# Changes to a minibinder against a Curtobacterium mRNA interferase

The target is the mRNA interferase of Curtobacterium sp. Leaf261.

Target sequence: MVIRRGDVHWARLTQTDGLVKRRPVLVVQADRFNRSRIGSVLVVPLTSNTAAGEYPGNVFVPSSVSGLARDSVVTTPEVRSLQRHEVDERIAELPLSLVRDVDRGLRLVLGL

Starting binder sequence: SMSEAEFQRQLAGEYSDFEESLAGIKQAQKEMGIDPDQAEKDFKKYKRLPEKQLKILIEMLEAEYNA

The two are predicted to dock like this:
Amino acid sequence: MVIRRGDVHWARLTQTDGLVKRRPVLVVQADRFNRSRIGSVLVVPLTSNTAAGEYPGNVFVPSSVSGLARDSVVTTPEVRSLQRHEVDERIAELPLSLVRDVDRGLRLVLGL
Amino acid sequence: SMSEAEFQRQLAGEYSDFEESLAGIKQAQKEMGIDPDQAEKDFKKYKRLPEKQLKILIEMLEAEYNA
Repeated sequence: MVIRRGDVHWARLTQTDGLVKRRPVLVVQADRFNRSRIGSVLVVPLTSNTAAGEYPGNVFVPSSVSGLARDSVVTTPEVRSLQRHEVDERIAELPLSLVRDVDRGLRLVLGL
Repeated sequence: SMSEAEFQRQLAGEYSDFEESLAGIKQAQKEMGIDPDQAEKDFKKYKRLPEKQLKILIEMLEAEYNA
């Protein structure tokens, strides 16, 4: 399976209560790392709680763009490191204009 | 503390980023081939989120300037 920055995948995420939930995630790890032997992938989850889109740095993704059943929000402060085997099938390739919005949001929330 | 010139520069930057976010939604809809009538309905709904984000960012900037 090819993992590329800007792609949305299903992934298995461990929640704060310890339960594993299948969630959509956006790959934010640079492709030279994705092509390497590193065992981990940096991702940001998408939430269907669209109110999260009101928070600066977060990026709204319409369902028509993501191919998901519901509108979603990329929650840029929630950067997660997953094992490659926890990343499942690709859902969509996010349009470059929205990837640039995510880049700006990441720089904002990380103080870069 | 932040000078007035720096405040105005950052304020203009926030509005510029806001306009880019709106343009990004429209560009994404175009790239995906979304029906124009549906795209307009979706855009009217979705633009409220960047508007709320802008308000919060401006409030944060004003608080910093007035500190």

All structures and binding effects described here are computed, not measured.

## Around target Arg104 and Glu54

A change is made to the binder: p.Ser21Tyr. The predicted outcome is a large decline in binding. In the binder's first helix, Ser21 hydrogen-bonds to target Arg104, which binder Asp17 and Glu20 also touch. With tyrosine, the binder cannot be placed reliably, perhaps because the ring crowds this polar cluster. The starting sequence remains the working design.

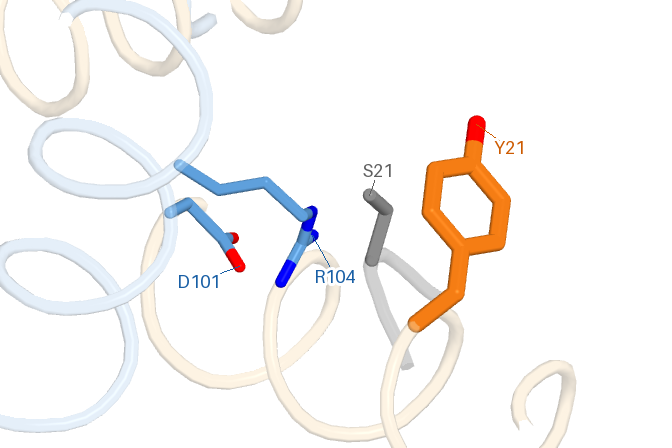
The p.Ser21Tyr change is overlaid on the earlier pose, with the old side chain gray, the new one orange and target Asp101 and Arg104 blue. Each close-up shows one of several predicted models, with close polar atoms joined by dashes; the text goes by what most predictions agree on, which may be fewer bonds.

Entry note: the p.Lys52Pro variant is predicted to bind far less tightly than the working design. Lys52, in the binder's second helix, lies against target Glu54 and forms a salt bridge with it. Proline removes the charge and lacks the backbone NH that a helix uses. Either could explain why the variant's position is uncertain, and it is dropped.

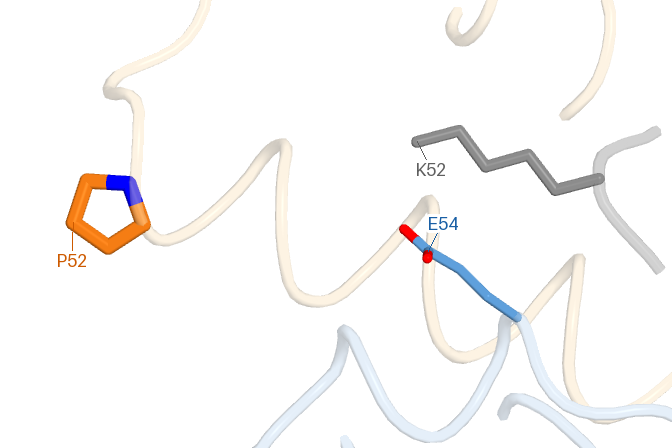
The p.Lys52Pro change is overlaid on the earlier pose beside target Glu54.

## Nonpolar contacts on both helices

For the variant combining p.Ala28Gln and p.Ile56Val, the modelled interface binds worse. Binder Ala28 nestles against target Pro95 and Leu98, whereas glutamine only grazes Pro62, Val65, Ser97 and Leu98. Binder Val56 keeps the isoleucine's contact with target Pro56. A long polar side chain may fit poorly on the nonpolar patch facing position 28, but the changes are not tested separately. Neither is kept.

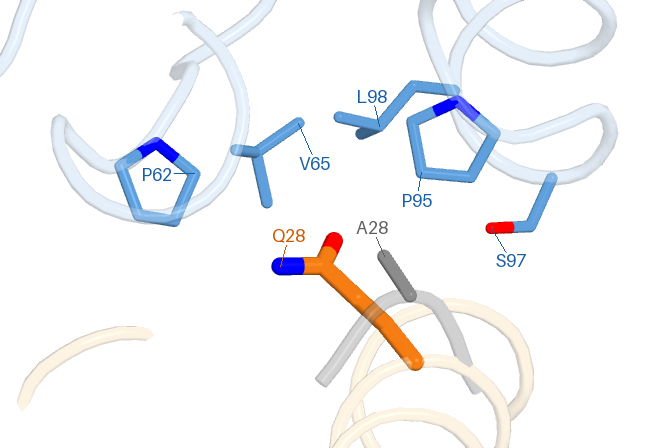
The p.Ala28Gln change is shown with target Pro62, Val65, Pro95, Ser97 and Leu98.

Here p.Leu57Phe is examined. Predicted binding is diminished by it. Leu57, in the second helix, rests on target Pro56 and Leu108. Phenylalanine is also hydrophobic, yet yields no dependable binding arrangement, suggesting that a broad, rigid ring fits this spot less well. Leucine stays.

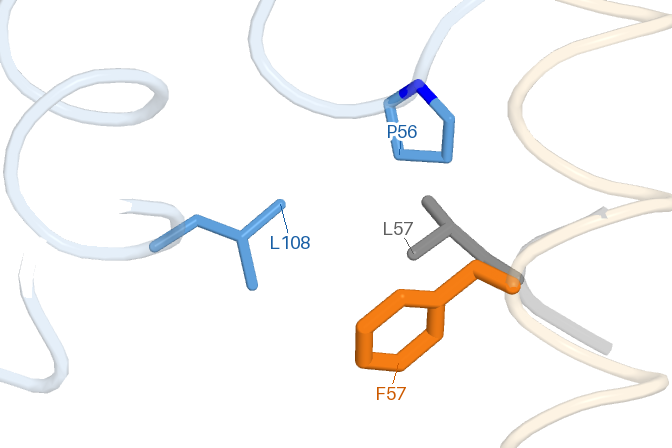
The p.Leu57Phe change is shown with target Pro56 and Leu108.

Together, p.Ala28Pro and p.Glu31Leu render the binder much less potent in the prediction. Ala28 sits on target Pro95 and Leu98, while Glu31 only brushes Pro95 and Leu96. The variant has no clear placement. Proline could distort the first helix where it meets the target, though the leucine may share the blame. Both changes are discarded.

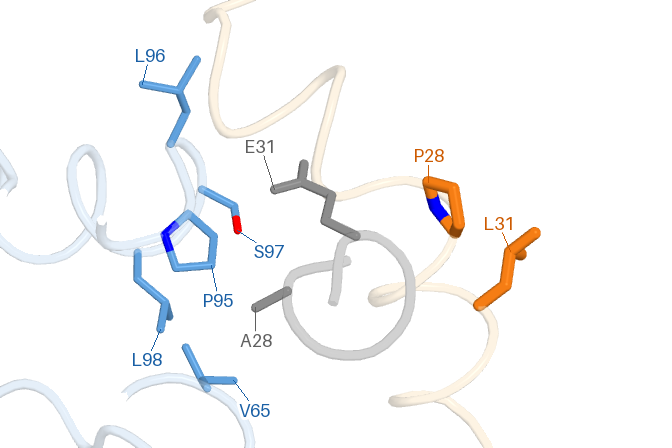
The p.Ala28Pro and p.Glu31Leu changes are overlaid on the earlier pose near target Pro95, Leu96 and Leu98.

## The second helix and target Gly53 to Pro62

Two changes are made to the binder: p.Asp42Asn and p.Gln53Leu. The computed outcome is a steep decline in binding. Asp42 has no consistent partner at this stage, but Gln53 hydrogen-bonds to the backbone of target Gly53, Tyr55 and Asn58 and lies along Glu54, Tyr55 and Pro56. Leucine's side chain cannot form such bonds, and the complex becomes uncertain. That points to position 53 without isolating it. The pair is set aside.

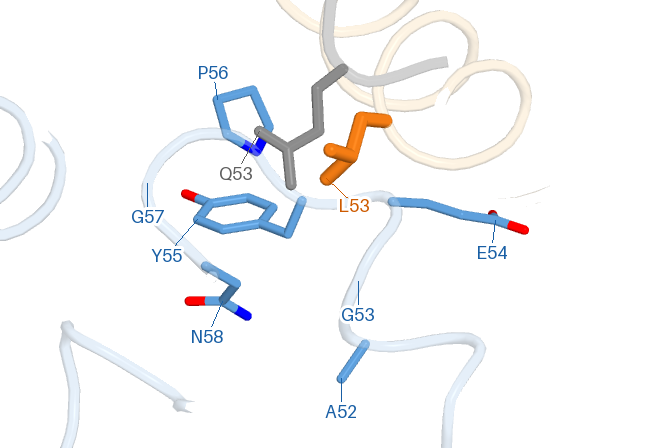
The p.Gln53Leu change is overlaid on the earlier pose beside target Ala52 through Asn58.

Entry note: the variant with p.Tyr46Gln and p.Leu49Met is expected to bind less tightly than the working design. Tyr46 spans target Phe60 and Pro62, while glutamine reaches only Phe60. Met49 keeps the leucine's contacts with target Gly53 and Phe60 but exchanges Glu54 for Thr50. Elsewhere, binder Glu31 settles against target Pro95. Losing the aromatic ring is a plausible cost, although either change could be responsible. Neither is carried forward.

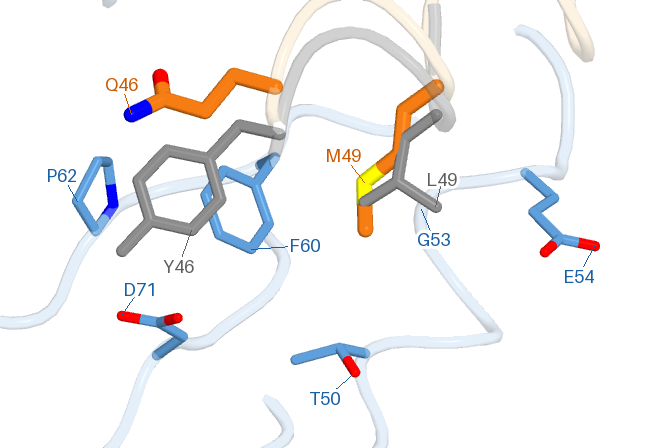
The p.Tyr46Gln and p.Leu49Met changes are shown with target Thr50, Gly53, Glu54, Phe60 and Pro62.

For the p.Gln53Pro variant, the interface is predicted to bind far worse. Proline cannot reproduce glutamine's hydrogen bonds to the target backbone, and it may also bend the second helix. No trustworthy complex emerges, and Gln53 is retained.

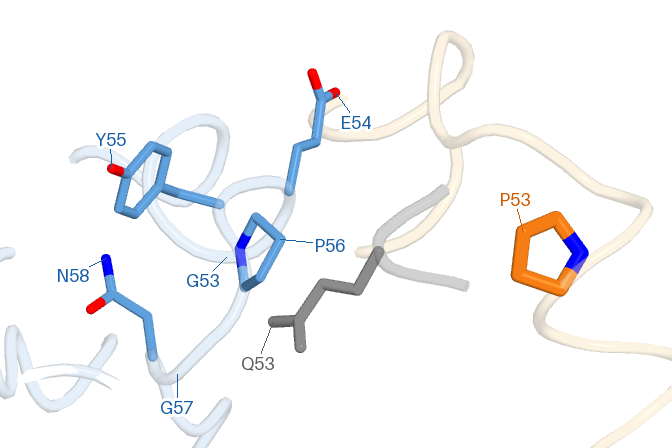
The p.Gln53Pro change is overlaid on the earlier pose beside target Gly53 through Asn58.

Here p.Gln53Glu is examined. Computed binding is greatly diminished by it, and the binder's position is again unresolved. Glutamate has nearly the shape of glutamine, but cannot donate hydrogen bonds to backbone carbonyls and brings a negative charge near target Glu54. Leucine, proline and glutamate all lack the side-chain amide, so that group is probably what the site requires. The working design is unchanged.

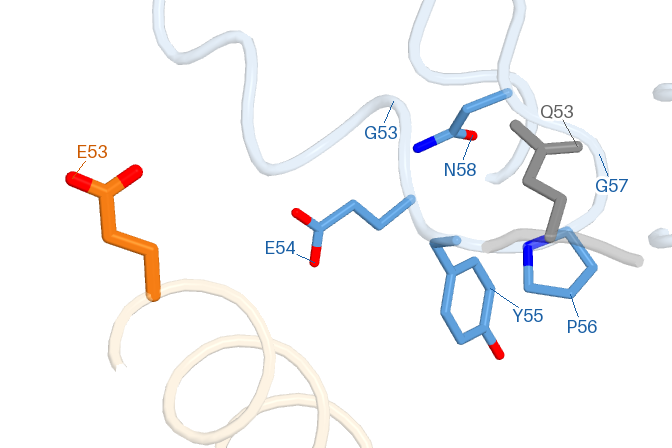
The p.Gln53Glu change is overlaid on the earlier pose beside target Gly53 through Asn58.

In combination, p.Ala5Glu and p.Leu49Thr render the binder far more potent in the prediction. Position 5, early in the first helix, has no lasting target contact with either side chain. Thr49 still touches target Gly53 and Phe60 but gives up the leucine's contact with Glu54.

Other contacts shift as well. Binder Ser21 gains a hydrogen bond to target Asp101, Ile25 meets Leu98, and Asp42 meets Pro62. Meanwhile, binder Gln27 leaves target Ser97, Tyr46 leaves Pro62, and Gln53 leaves Glu54. The smaller threonine may let the helices seat differently, but its effect cannot be separated from that of Glu5. This variant becomes the working design.

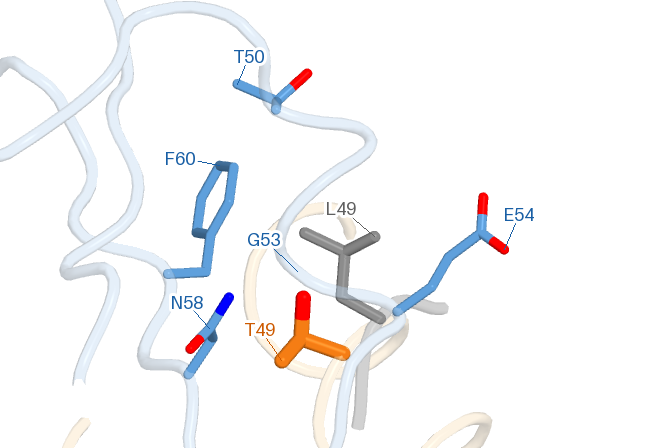
The p.Leu49Thr change is shown with target Thr50, Gly53, Glu54, Asn58 and Phe60.

## The first helix and target Leu98 to Arg104

A change is made to the binder: p.Ile25Phe. The predicted outcome is a sharp decline in binding. Ile25 now leans on target Leu98, whereas the phenylalanine variant finds no convincing position. The ring may be too large for the space between the helix and the target. The change is rejected.

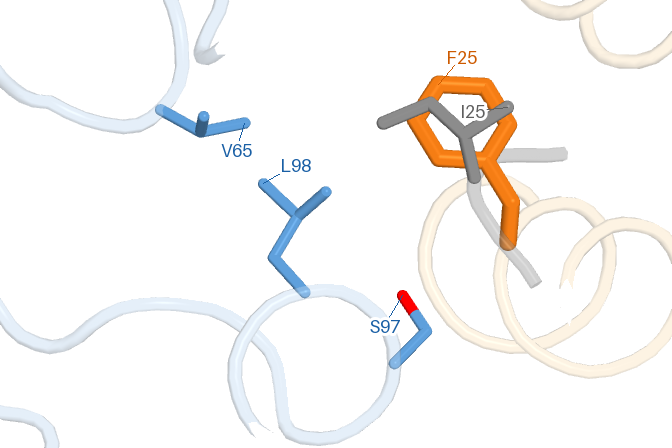
The p.Ile25Phe change is shown with target Val65, Ser97 and Leu98.

Entry note: the variant with p.Asp17Met and p.Tyr46Lys is modelled as binding much less tightly than the working design. Asp17 forms a salt bridge with target Arg104. Tyr46, on the second helix, now touches target Phe60 and Leu98 and hydrogen-bonds to Asp101. The variant gives up both the acid and the ring, and cannot be positioned with confidence. Either loss could matter, and both original residues stay.

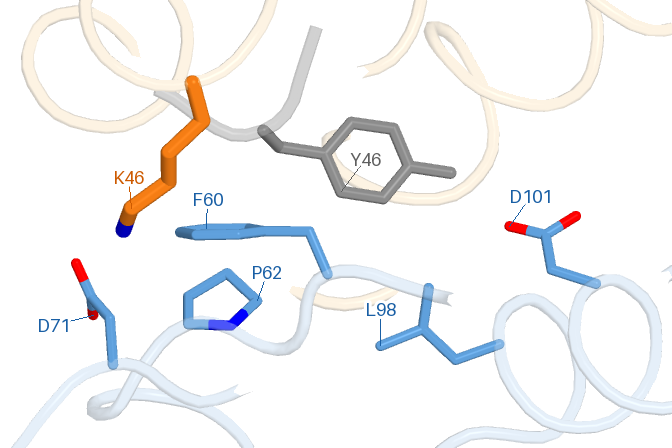
The p.Tyr46Lys change is shown with target Phe60, Pro62, Asp71, Leu98 and Asp101.

For the p.Glu14Leu variant, the computed interface binds far worse. Neither side chain at this first-helix position touches the target consistently. Even so, binder Ser21 loses its bond to target Asp101, Ile25 leaves Leu98, and Asp42 leaves Pro62. Binder Tyr46 returns to target Pro62 and Gln53 to Glu54. The interface thus slips toward its starting arrangement, for reasons the contacts do not reveal. Glu14 is kept.

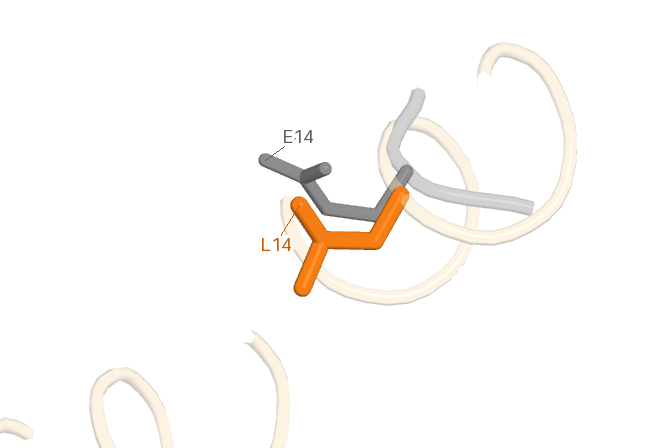
The p.Glu14Leu change is shown, with no target residue near enough to draw.

Here p.Ile25Ala is examined. Predicted binding is strongly diminished by it. Alanine only skims target Ser97, and both position 25 and binder Tyr46 lose touch with Leu98. Binder Gln53 regains target Glu54 and Asp42 moves away from the similarly charged Asp71, but these shifts evidently do not compensate. Since a larger and a smaller residue both fare badly, position 25 appears to need a medium-sized hydrophobic side chain. Isoleucine remains.

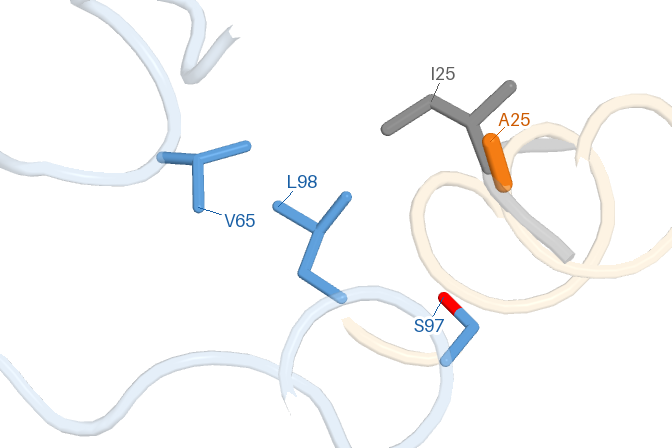
The p.Ile25Ala change is shown with target Val65, Ser97 and Leu98.

## Along the second helix

The p.Asp42Ser change renders the binder much less potent in the prediction. In the working design, Asp42 rests on target Pro62 and hydrogen-bonds to Ser64, despite lying near the negative Asp71. Serine removes that repulsion, yet the binder's placement becomes doubtful. The aspartate's reach and hydrogen bonding may outweigh its awkward charge, and it stays.

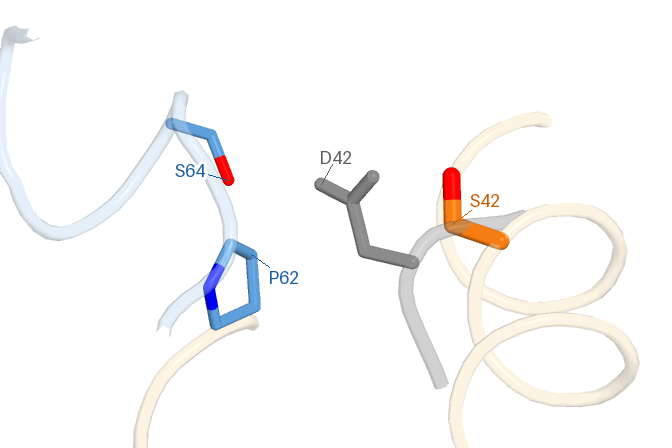
The p.Asp42Ser change is shown with target Pro62 and Ser64.

A change is made to the binder: p.Ile56Phe. The predicted outcome is essentially no change in binding. Phenylalanine sits on target Pro56, as isoleucine does. Binder Thr49 gains a hydrogen bond to the backbone of target Gly53 but leaves Phe60, and binder Leu57 leaves Pro56. There seems to be room for a ring here, but no net benefit, so Ile56 is retained.

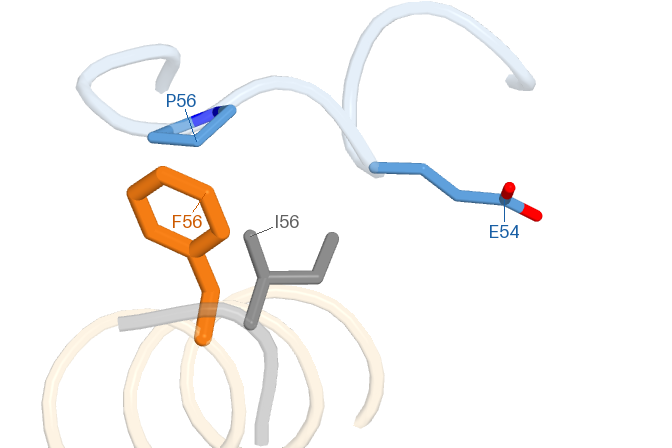
The p.Ile56Phe change is shown with target Glu54 and Pro56.

Entry note: the p.Pro50Met variant is predicted to bind more tightly than the working design. Neither residue at position 50 makes sustained contact with the target. Binder Ile25 shifts from target Leu98 to Pro62, and Gln53 regains Glu54. Removing a proline may make the second helix more regular just ahead of Lys52 and Gln53, although the contacts alone do not establish this. The change is carried forward.

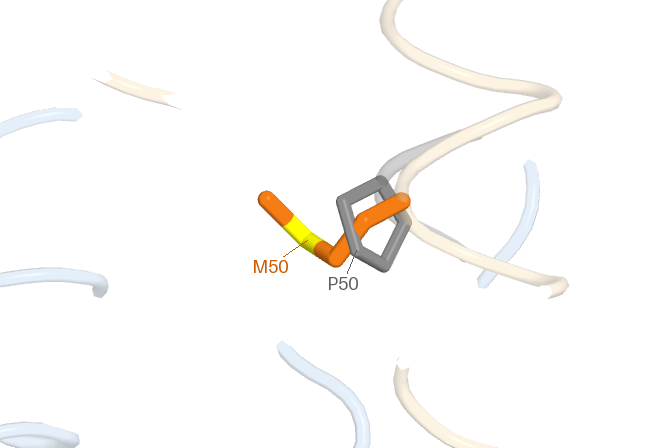
The p.Pro50Met change is shown, with no target residue near enough to draw.

## The whole interface

The best design overall carries p.Ala5Glu, p.Leu49Thr and p.Pro50Met. It is predicted to bind far better than the starting binder, with a confidently modelled interface.

Final binder sequence: SMSEEEFQRQLAGEYSDFEESLAGIKQAQKEMGIDPDQAEKDFKKYKRTMEKQLKILIEMLEAEYNA

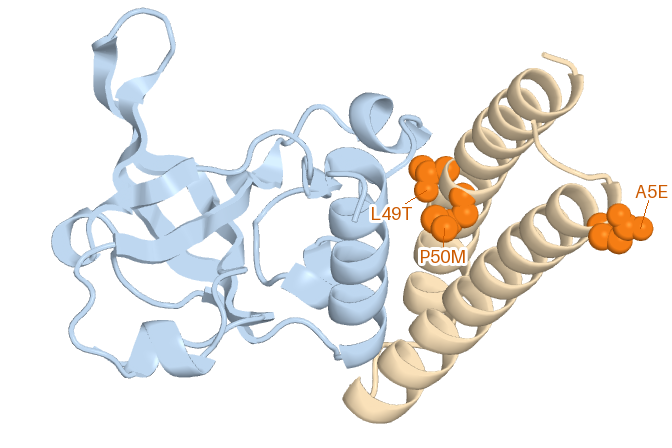
The final complex is shown with the target pale blue, the binder pale orange and the changed side chains as orange spheres.

On the binder's first helix, the predictions favor acidic Asp17 and Glu20 facing target Arg104, with Glu20 also reaching Arg100. They favor a small polar Ser21 that bonds to target Asp101 and Arg104. Further along, the preferred residues are a medium-sized hydrophobic Ile25 and, less certainly, a small Ala28 against target Pro95. Binder Gly24 and Met32 touch target Ser97 and Val65 but remain untested.

On the second helix, the clearest preference is for Gln53, whose amide bonds to the backbone of target Gly53, Tyr55, Gly57 and Asn58. Binder Lys45 and Lys52 pair with target Asp71 and Glu54, and Asp42 bonds to Ser64. Tyr46 and the compact Thr49 cover target Phe60, though both are changed only in paired variants. Position 56 accepts isoleucine or phenylalanine against target Pro56, while position 57 prefers leucine.

The predictions disfavor aromatic rings at binder positions 21, 25 and 57, alanine at 25, serine at 42, loss of the amide at 53, and prolines within the contacting helices. They also favor Glu14 over leucine and Met50 over proline, so positions with no steady target contact can still matter.